Minibinder variants against a bacterial gamma carbonic anhydrase family protein

The starting design is a 71-residue minibinder directed at a bacterial gamma carbonic anhydrase family protein. All structures and binding effects here are computed predictions, not experimental measurements.

Target sequence: MLIEYKGKKPVISSKAFIAPTAVIIGDVTVGDDASVWWGAVLRSDQGAYPILIGARTSIQDNCVIHSGEATTIVEEDCTVGHGAIMEGCVIKRGAIIGMNVTLLENVEIGEEALIAAGSVVVPHTKIPPRVLAAGAPAKVKKELAGEALHWIKMGSSTYVNLCKSYMGGDYRVIG

Starting binder: SPEVDLDSPKDMFSYMRFLIILHGLDDDAENLSDDETLKYFEVRLVSEDGENDYIEVDIMGIEVYNLKVRK

Backbone model:
């Protein structure tokens, strides 16, 4: 469901998948091959602070992204796991955000970083590129290399393929 | 259940160790043996007429992944 608010409306690529139960409000841009899944809420409704979703990024089921007093940017090739909650933060290219992670205002997640499921990244935290961060509050645990970094670099492909399957007519609303 | 295409059986355990890290279960899972890795999963071979097999891995009830190894 796409909602205009105070003259601002979502701009959605024709190649992006938006699930029927997703709610996208206001100044929100979604790039090519990106996807916004079931029950997700993306809301930009205060000031001049958009939400920008980069190409091939998945915003998975029941995620909440709010841009109140800061722009939210999720760059290309990111994975934002089910139930993640974000306020005014920047997620750099290729980062993976685990399920039920909380990212608070003025957080920056570095390129190809991995935030483990259930973590809380407190305001103003800057996570370096290609590290594992975990916990509540989240702390950098280690640099990523080898096997883990390999899978992170391939991380967007599964949801890009799933996005194309849904858009190609492999599903139909029956209720 | 995400479907994940793997190039070899060796990639299966590599990917499973990555899932352990992603789900916050062991920050150092890359150091686990294959036997230690398996302790985090319930594993089921799924066969449909013997042609398009995949391996279903359930990580401690958190999420299920369908792994397909290419030949």
């Amino acid at each position: 469901m796409l909602i205009e608010y105070k003259g601002k409306k979502p701009v959605i690529s024709s190649k992006a998948f938006i699930a029927p139960t997703a709610v996208i409000i206001g100044d929100v841009t979604v790039g090519d091959d990106a996807s916004v899944w079931w029950g997700a809420v993306l809301r930009s409704d205060q000031g001049a602070y958009p939400i920008l979703i980069g190409a091939r990024t998945s915003i998975q089921d029941n995620c909440v992204i709010h841009s109140g007093e800061a722009t939210t940017i999720v760059e290309e090739d990111c994975t934002v796991g089910h139930g993640a909650i974000m306020e005014g933060c920047v997620i750099k290219r290729g980062a993976i955000i685990g399920m039920n992670v909380t990212l608070l205002e003025n957080v920056e997640i570095g390129e190809e970083a991995l935030i483990a499921a259930g973590s809380v990244v407190v305001p103003h935290t800057k996570i370096p590129p290609r590290v594992l961060a975990a916990g509540a509050p989240a702390k950098v645990k280690k640099e990523l290399a080898g096997e883990a970094l390999h899978w992170i670099k391939m991380g967007s492909s599964t949801y890009v393929n799933l996005c194309k399957s849904y858009m190609g007519g492999d599903y139909r609303v029956i209720g | 259940s995400p479907e994940v295409d793997l190039d070899s059986p060796k990639d299966m355990f590599s990917y499973m160790r990555f899932l352990i890290i992603l789900h916050g279960l062991d920050d150092d899972a890359e150091n686990l043996s294959d036997d230690e890795t398996l302790k985090y999963f319930e594993v089921r071979l799924v066969s449909e007429d013997g042609e398009n097999d995949y391996i279903e891995v359930d990580i401690m009830g958190i999420e299920v992944y369908n792994l397909k190894v290419r030949k």

The binder's first helix supplies most of the interface. Binder residues D11, S14, Y15 and F18, joined by L6 from the first strand, gather around W151 on a target helix, and binder R17 forms a salt bridge with target E147. Further along, the backbone of binder L22 hydrogen-bonds to that of target A117, and the following loop meets target K141 and K142. This design is the current lead at the outset.

The first variant, S1G, alters the binder's N-terminal serine, which has no lasting contact with the target. Affinity is expected to stay about the same. Glycine makes no lasting contact either, and the change is not kept.

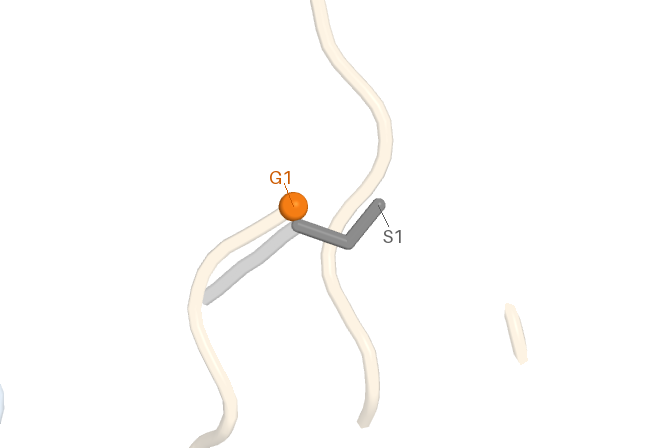
S1G, with the old side chain in gray and the new in orange; target residues, blue in close-ups, are too distant to be drawn here. Only one of the repeated predictions is pictured each time, with dashes for its possible hydrogen bonds; the description keeps to bonds found in a majority of the models.

F18R replaces the helix phenylalanine that rests against target A148, W151 and I152. It is expected to reduce affinity greatly. No reliable binding arrangement emerges, probably because a charged side chain is a poor match for this nonpolar patch.

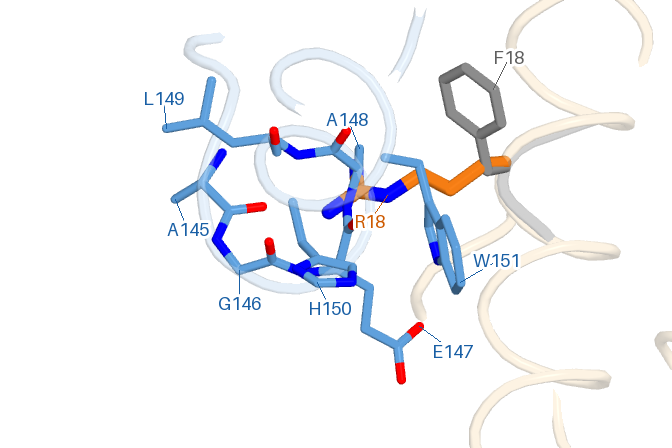
F18R laid onto the current lead's pose, near target E147, A148 and W151.

I21E puts an acid in place of the helix isoleucine touching target L132. Little change in affinity is expected, so the current lead stands. E21 forms a salt bridge with target K142 while binder D28 loses its own, and binder L22 gains contact with target L114. Trading one partner of K142 for another may explain the even result.

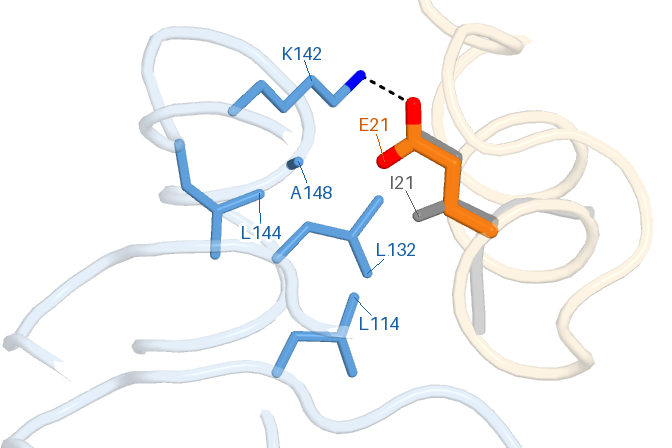
I21E beside target L114, L132 and K142.

In the fourth strand, I62L changes a residue that only grazes target M99. The variant is expected to leave affinity essentially unchanged and is set aside. L62 sits more fully against M99 and binder L22 reaches target L114, but these gains apparently count for little.

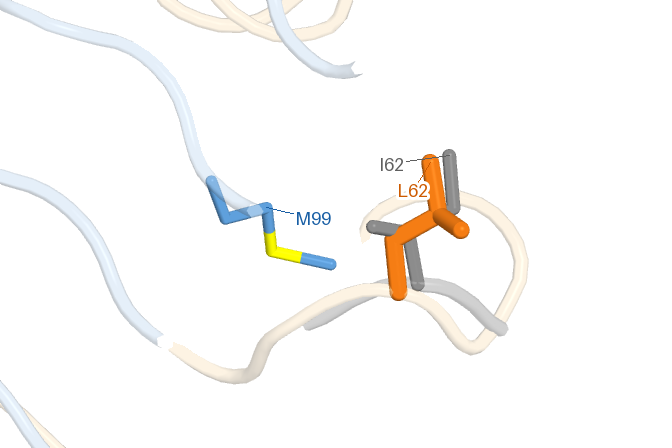
I62L next to target M99.

F18L exchanges the ring lying against target A148, W151 and I152 for a smaller hydrophobic group. The expected effect is reduced affinity. Leucine keeps W151 and I152 but misses A148, while binder S14 loses its packing with W151 and binder R17 its salt bridge. Binder P2 and L22 pick up target Y159 and L114, yet leucine seems to fill the central patch less well than the broad ring.

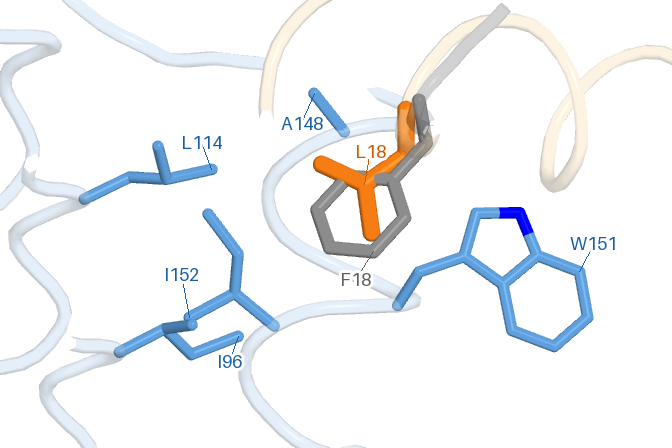
F18L among target A148, W151 and I152.

R17M/G24I/E63Y alters the arginine paired with target E147, a loop glycine skimming target A116 and A117, and a strand glutamate hydrogen-bonded to target H82. Together they are expected to reduce affinity sharply. The binder cannot be placed with confidence. Lost charge pairing or crowding at the former glycine could be responsible, but the changes are not separated.

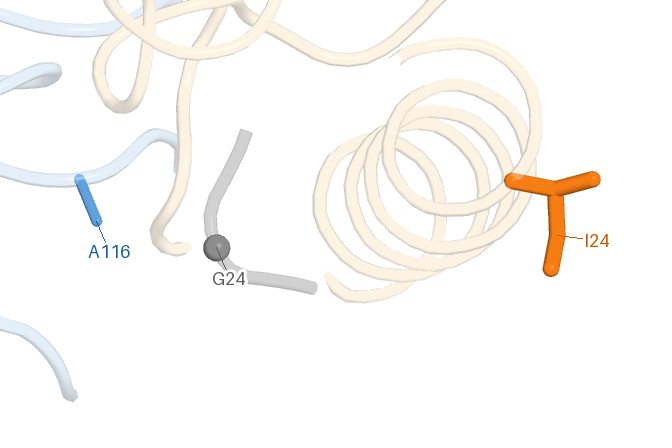
G24I near target A116, with the variant laid onto the current lead's pose.

Next is E3R/F18I/D27Y. Binder E3 brushes target T158, F18 occupies the W151 patch, and loop residue D27 lies against target L132 and K141, with a backbone hydrogen bond to K142. A large reduction in affinity is expected. The binder adopts a different pose, with I18 on target L132 and K142, Y27 by target A116, A117, A134 and G135, and R3 without a steady partner. The new contacts appear to be a poor substitute for the original fit.

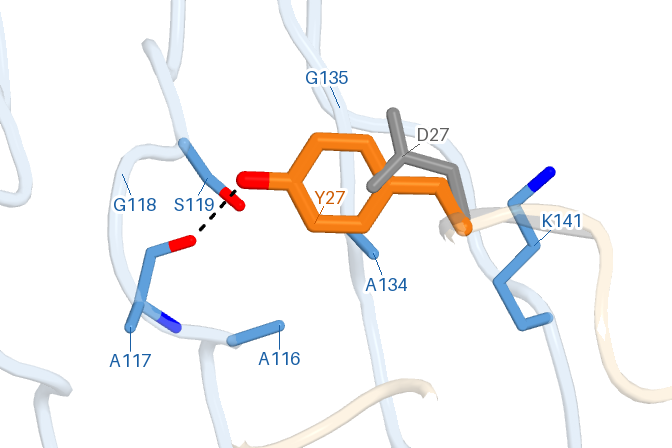
D27Y near target A116, A134 and G135, with the old binder laid onto the new pose.

Y15L/I21V/E30K changes the helix residues touching target W151 and L132, plus the loop glutamate that hydrogen-bonds to the backbone of target A148. This set is expected to reduce affinity severely. With no dependable pose, the cause is uncertain, though losing a ring beside W151 and adding positive charge near target K142 are both plausible.

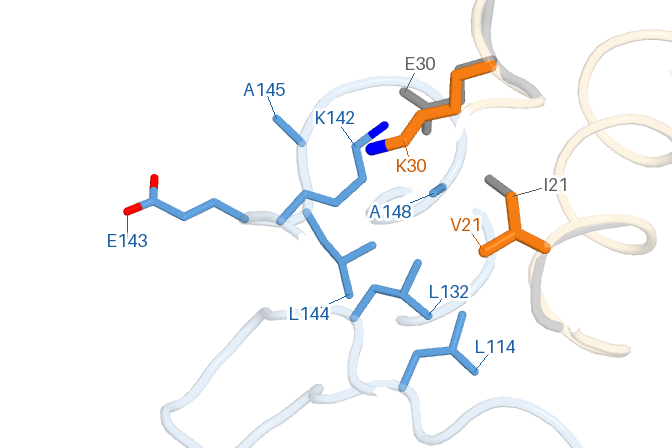
E30K and I21V laid onto the current lead's pose, near target L132, K142 and A148.

F18L/I62A/E63W involves the residues facing target W151, M99 and H82, respectively. Affinity is expected to be much reduced, and the binder finds no well-defined position. The result is worse than for F18L alone, suggesting that one or both strand changes add to the cost.

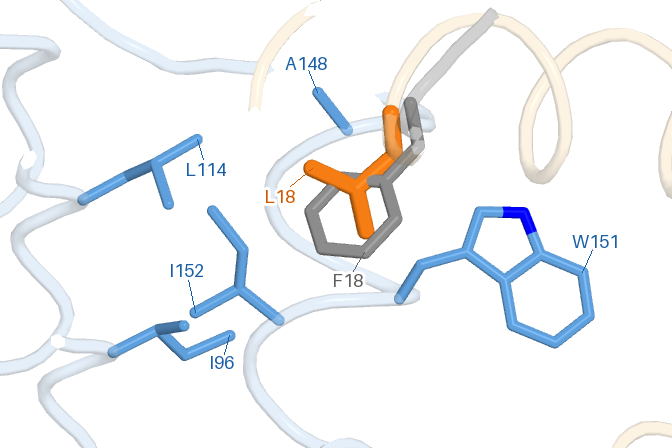
The F18L change with target I96, W151 and I152.

H23L replaces the histidine that leans on target M99 at the end of the helix. It is expected to reduce affinity. Leucine only skims M99 and A117, and although binder L22 gains target L114, binder D11 and E63 lose their contacts with W151 and H82. The flat histidine ring may seat this end of the helix better than a branched chain.

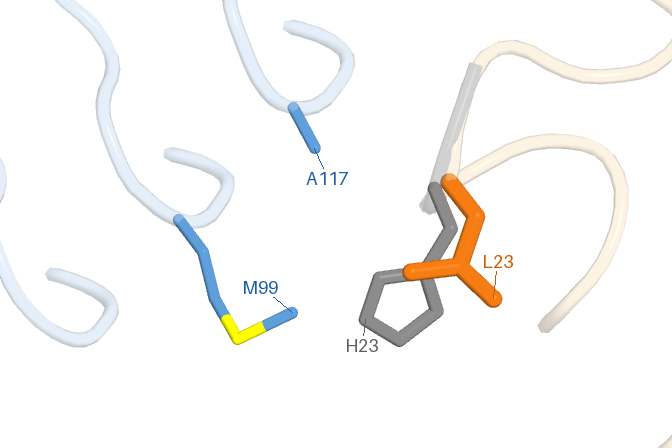
H23L beside target M99 and A117.

S14Y enlarges the helix serine that touches target E147 and W151 and hydrogen-bonds to the latter. A steep reduction in affinity is expected. Tyrosine retains only E147, binder R17 loses its salt bridge, and binder D11 comes close to the like charge of E147. The ring is probably too bulky for the space that serine occupies.

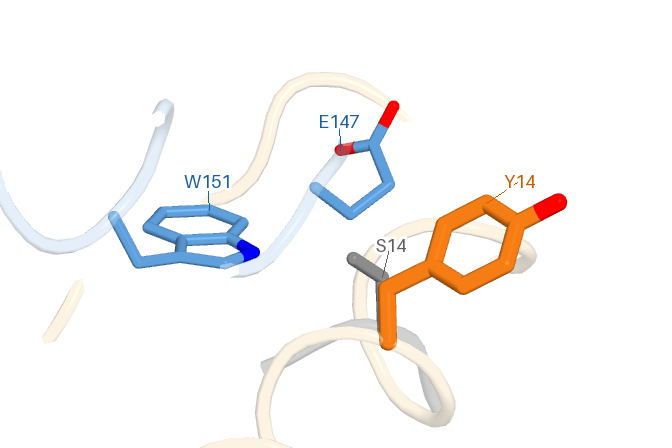
S14Y with target E147 and W151.

E30N substitutes a shorter, neutral amide for the glutamate bonded to the backbone of target A148. This is expected to reduce affinity. N30 makes only glancing contact with target A145, E147 and A148, and binder F18 slips off A148. Giving up the hydrogen bond and the charge, with nothing in return, is the likely cost.

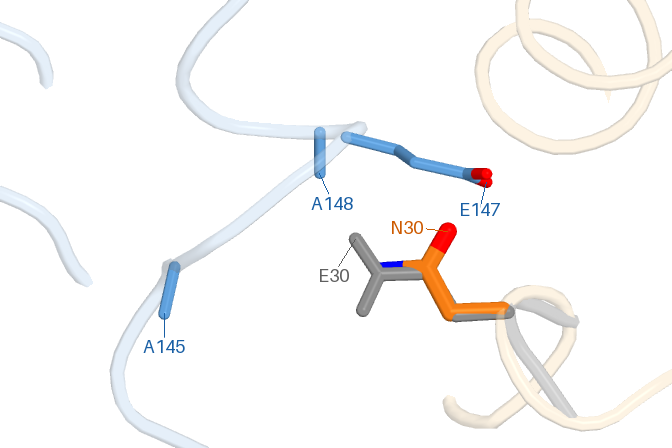
E30N near target A145, E147 and A148.

F18N places a small polar residue where the ring meets target A148, W151 and I152. Affinity is expected to be greatly reduced. N18 touches only W151 and binder E63 loses its hydrogen bond, although binder P2 settles against target T158, Y159 and L162. As with arginine, polarity seems to suit this site far less than leucine does.

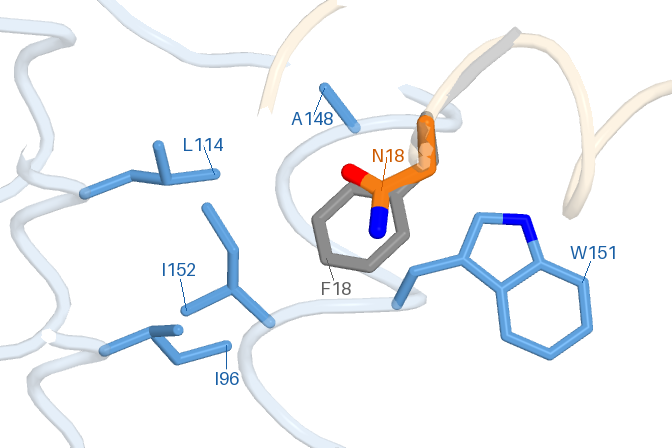
F18N among target A148, W151 and I152.

D5Y/I21L/E30D combines a first-strand position lacking steady target contact with the residues that meet target L132 and the A148 backbone. The variant is expected to enhance affinity and becomes the current lead, carrying all three changes forward. D30 forms a salt bridge with target K142, L21 lightly touches target L114, A116, L132 and A148, and Y5 has no steady partner. Binder F18 trades target A148 for I96, L22 gains L114, and E63 lets go of H82. The new charge pair may help, but no single change can be credited.

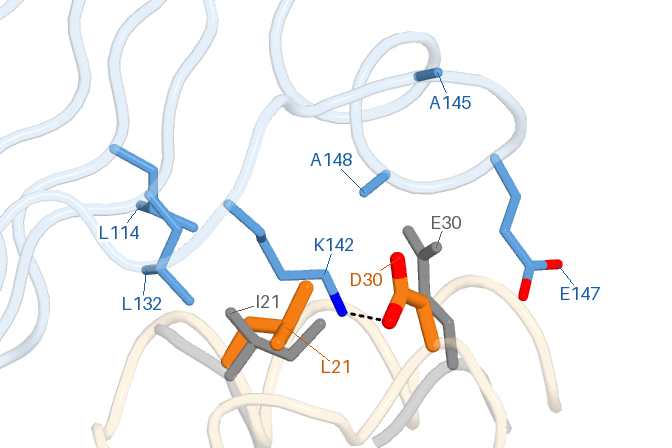
I21L and E30D with target L114, L132 and K142.

On this background, S14Y/L21V/D27W alters the serine bonded to target W151, the leucine near target L132, and the aspartate that now has a salt bridge to target K141 alongside its backbone bond to K142. It is expected to reduce affinity markedly. The pose shifts, placing Y14 at K142, V21 on L132, and W27 along target G118, S119 and A134 to A136. Binder F18 moves onto L132 and K142, and R17 loses its salt bridge. The added bulk may push the helix out of register.

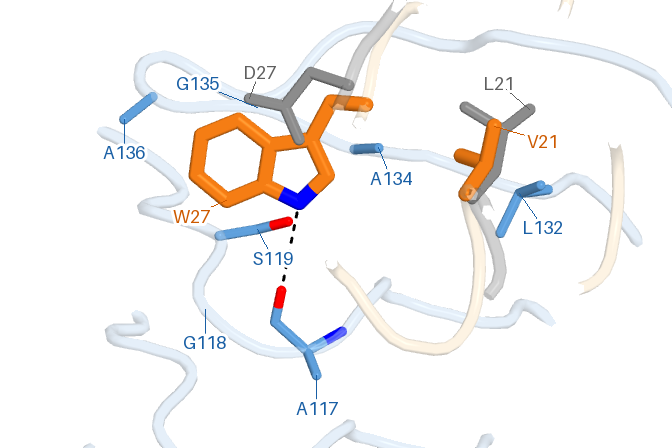
D27W and L21V near target A117, L132 and A134, with the old binder laid onto the new pose.

S14F/R17H/L21S changes the helix residues that bond to target W151, pair with target E147 and brush the surface around target L132. The expected reduction in affinity is large. F14 touches only E147, H17 has no steady contact, S21 remains marginal, and binder D27 loses its backbone bond. This echoes S14Y, though the lost salt bridge could also contribute.

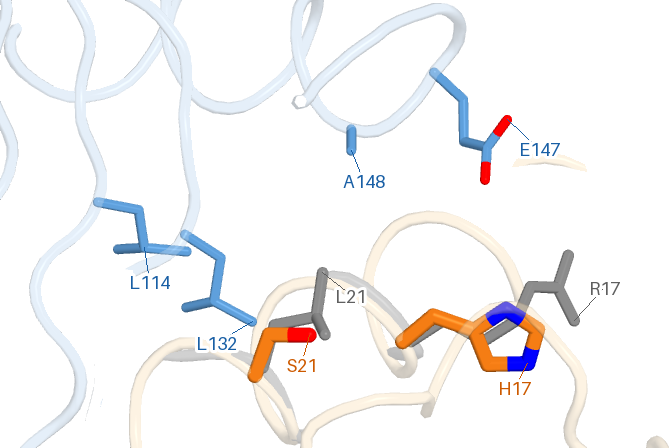
L21S and R17H with target L114, L132 and E147.

N66S shortens a fourth-strand residue that has no lasting target contact. It is expected to enhance affinity and joins the current lead. S66 has no lasting contact either. Elsewhere, binder P2 now rests against target T158, Y159 and L162, and F18 leaves I96. The effect may be indirect, since contacts at position 66 do not explain it.

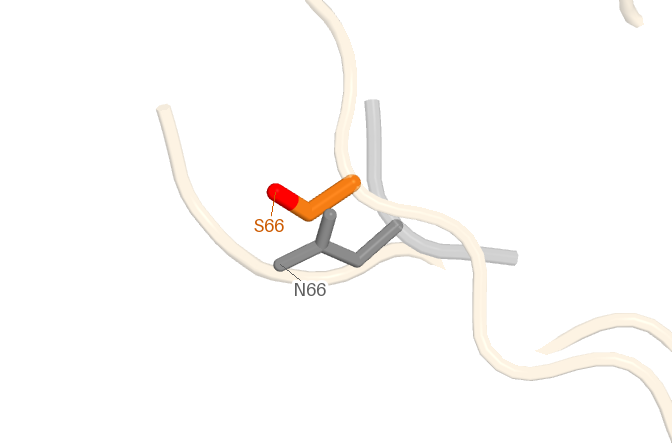
N66S, with no target residue near enough to be drawn.

The best design overall is D5Y/I21L/E30D/N66S. It is expected to enhance affinity relative to the start, and its interface is predicted with confidence.

Final binder: SPEVYLDSPKDMFSYMRFLILLHGLDDDADNLSDDETLKYFEVRLVSEDGENDYIEVDIMGIEVYSLKVRK

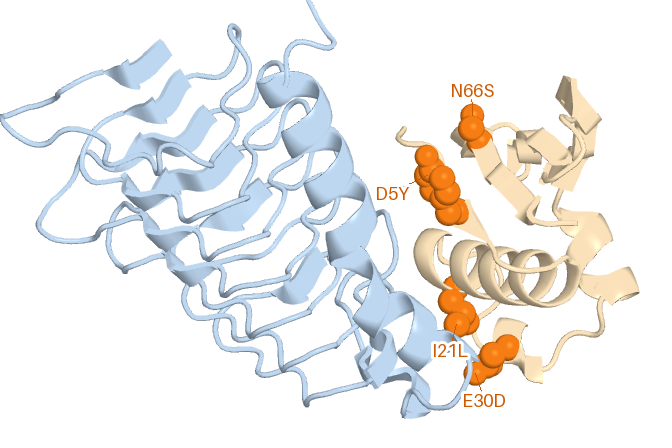
The final complex, with the target pale blue, the binder pale orange and side chains that differ from the start as orange spheres.

For this target, the predictions favor a binder that surrounds W151. Binder position 18 does best with phenylalanine, covering W151 and I152, and position 14 with a small, hydrogen-bonding serine, supported by L6, D11 and Y15. Around that core they favor complementary charges, with arginine at 17 facing target E147 and an acid at 30 near target K142. Histidine at 23 against target M99 and backbone hydrogen bonds from L22 and D27 extend the interface, as does P2 against the target helix. Positions 1, 21 and 62 appear more tolerant. The changes to avoid are smaller or polar residues at 18, aromatic bulk at 14, leucine at 23 and loss of the acid at 30. Large rings at 27 also look unfavorable, though they appear only alongside other changes.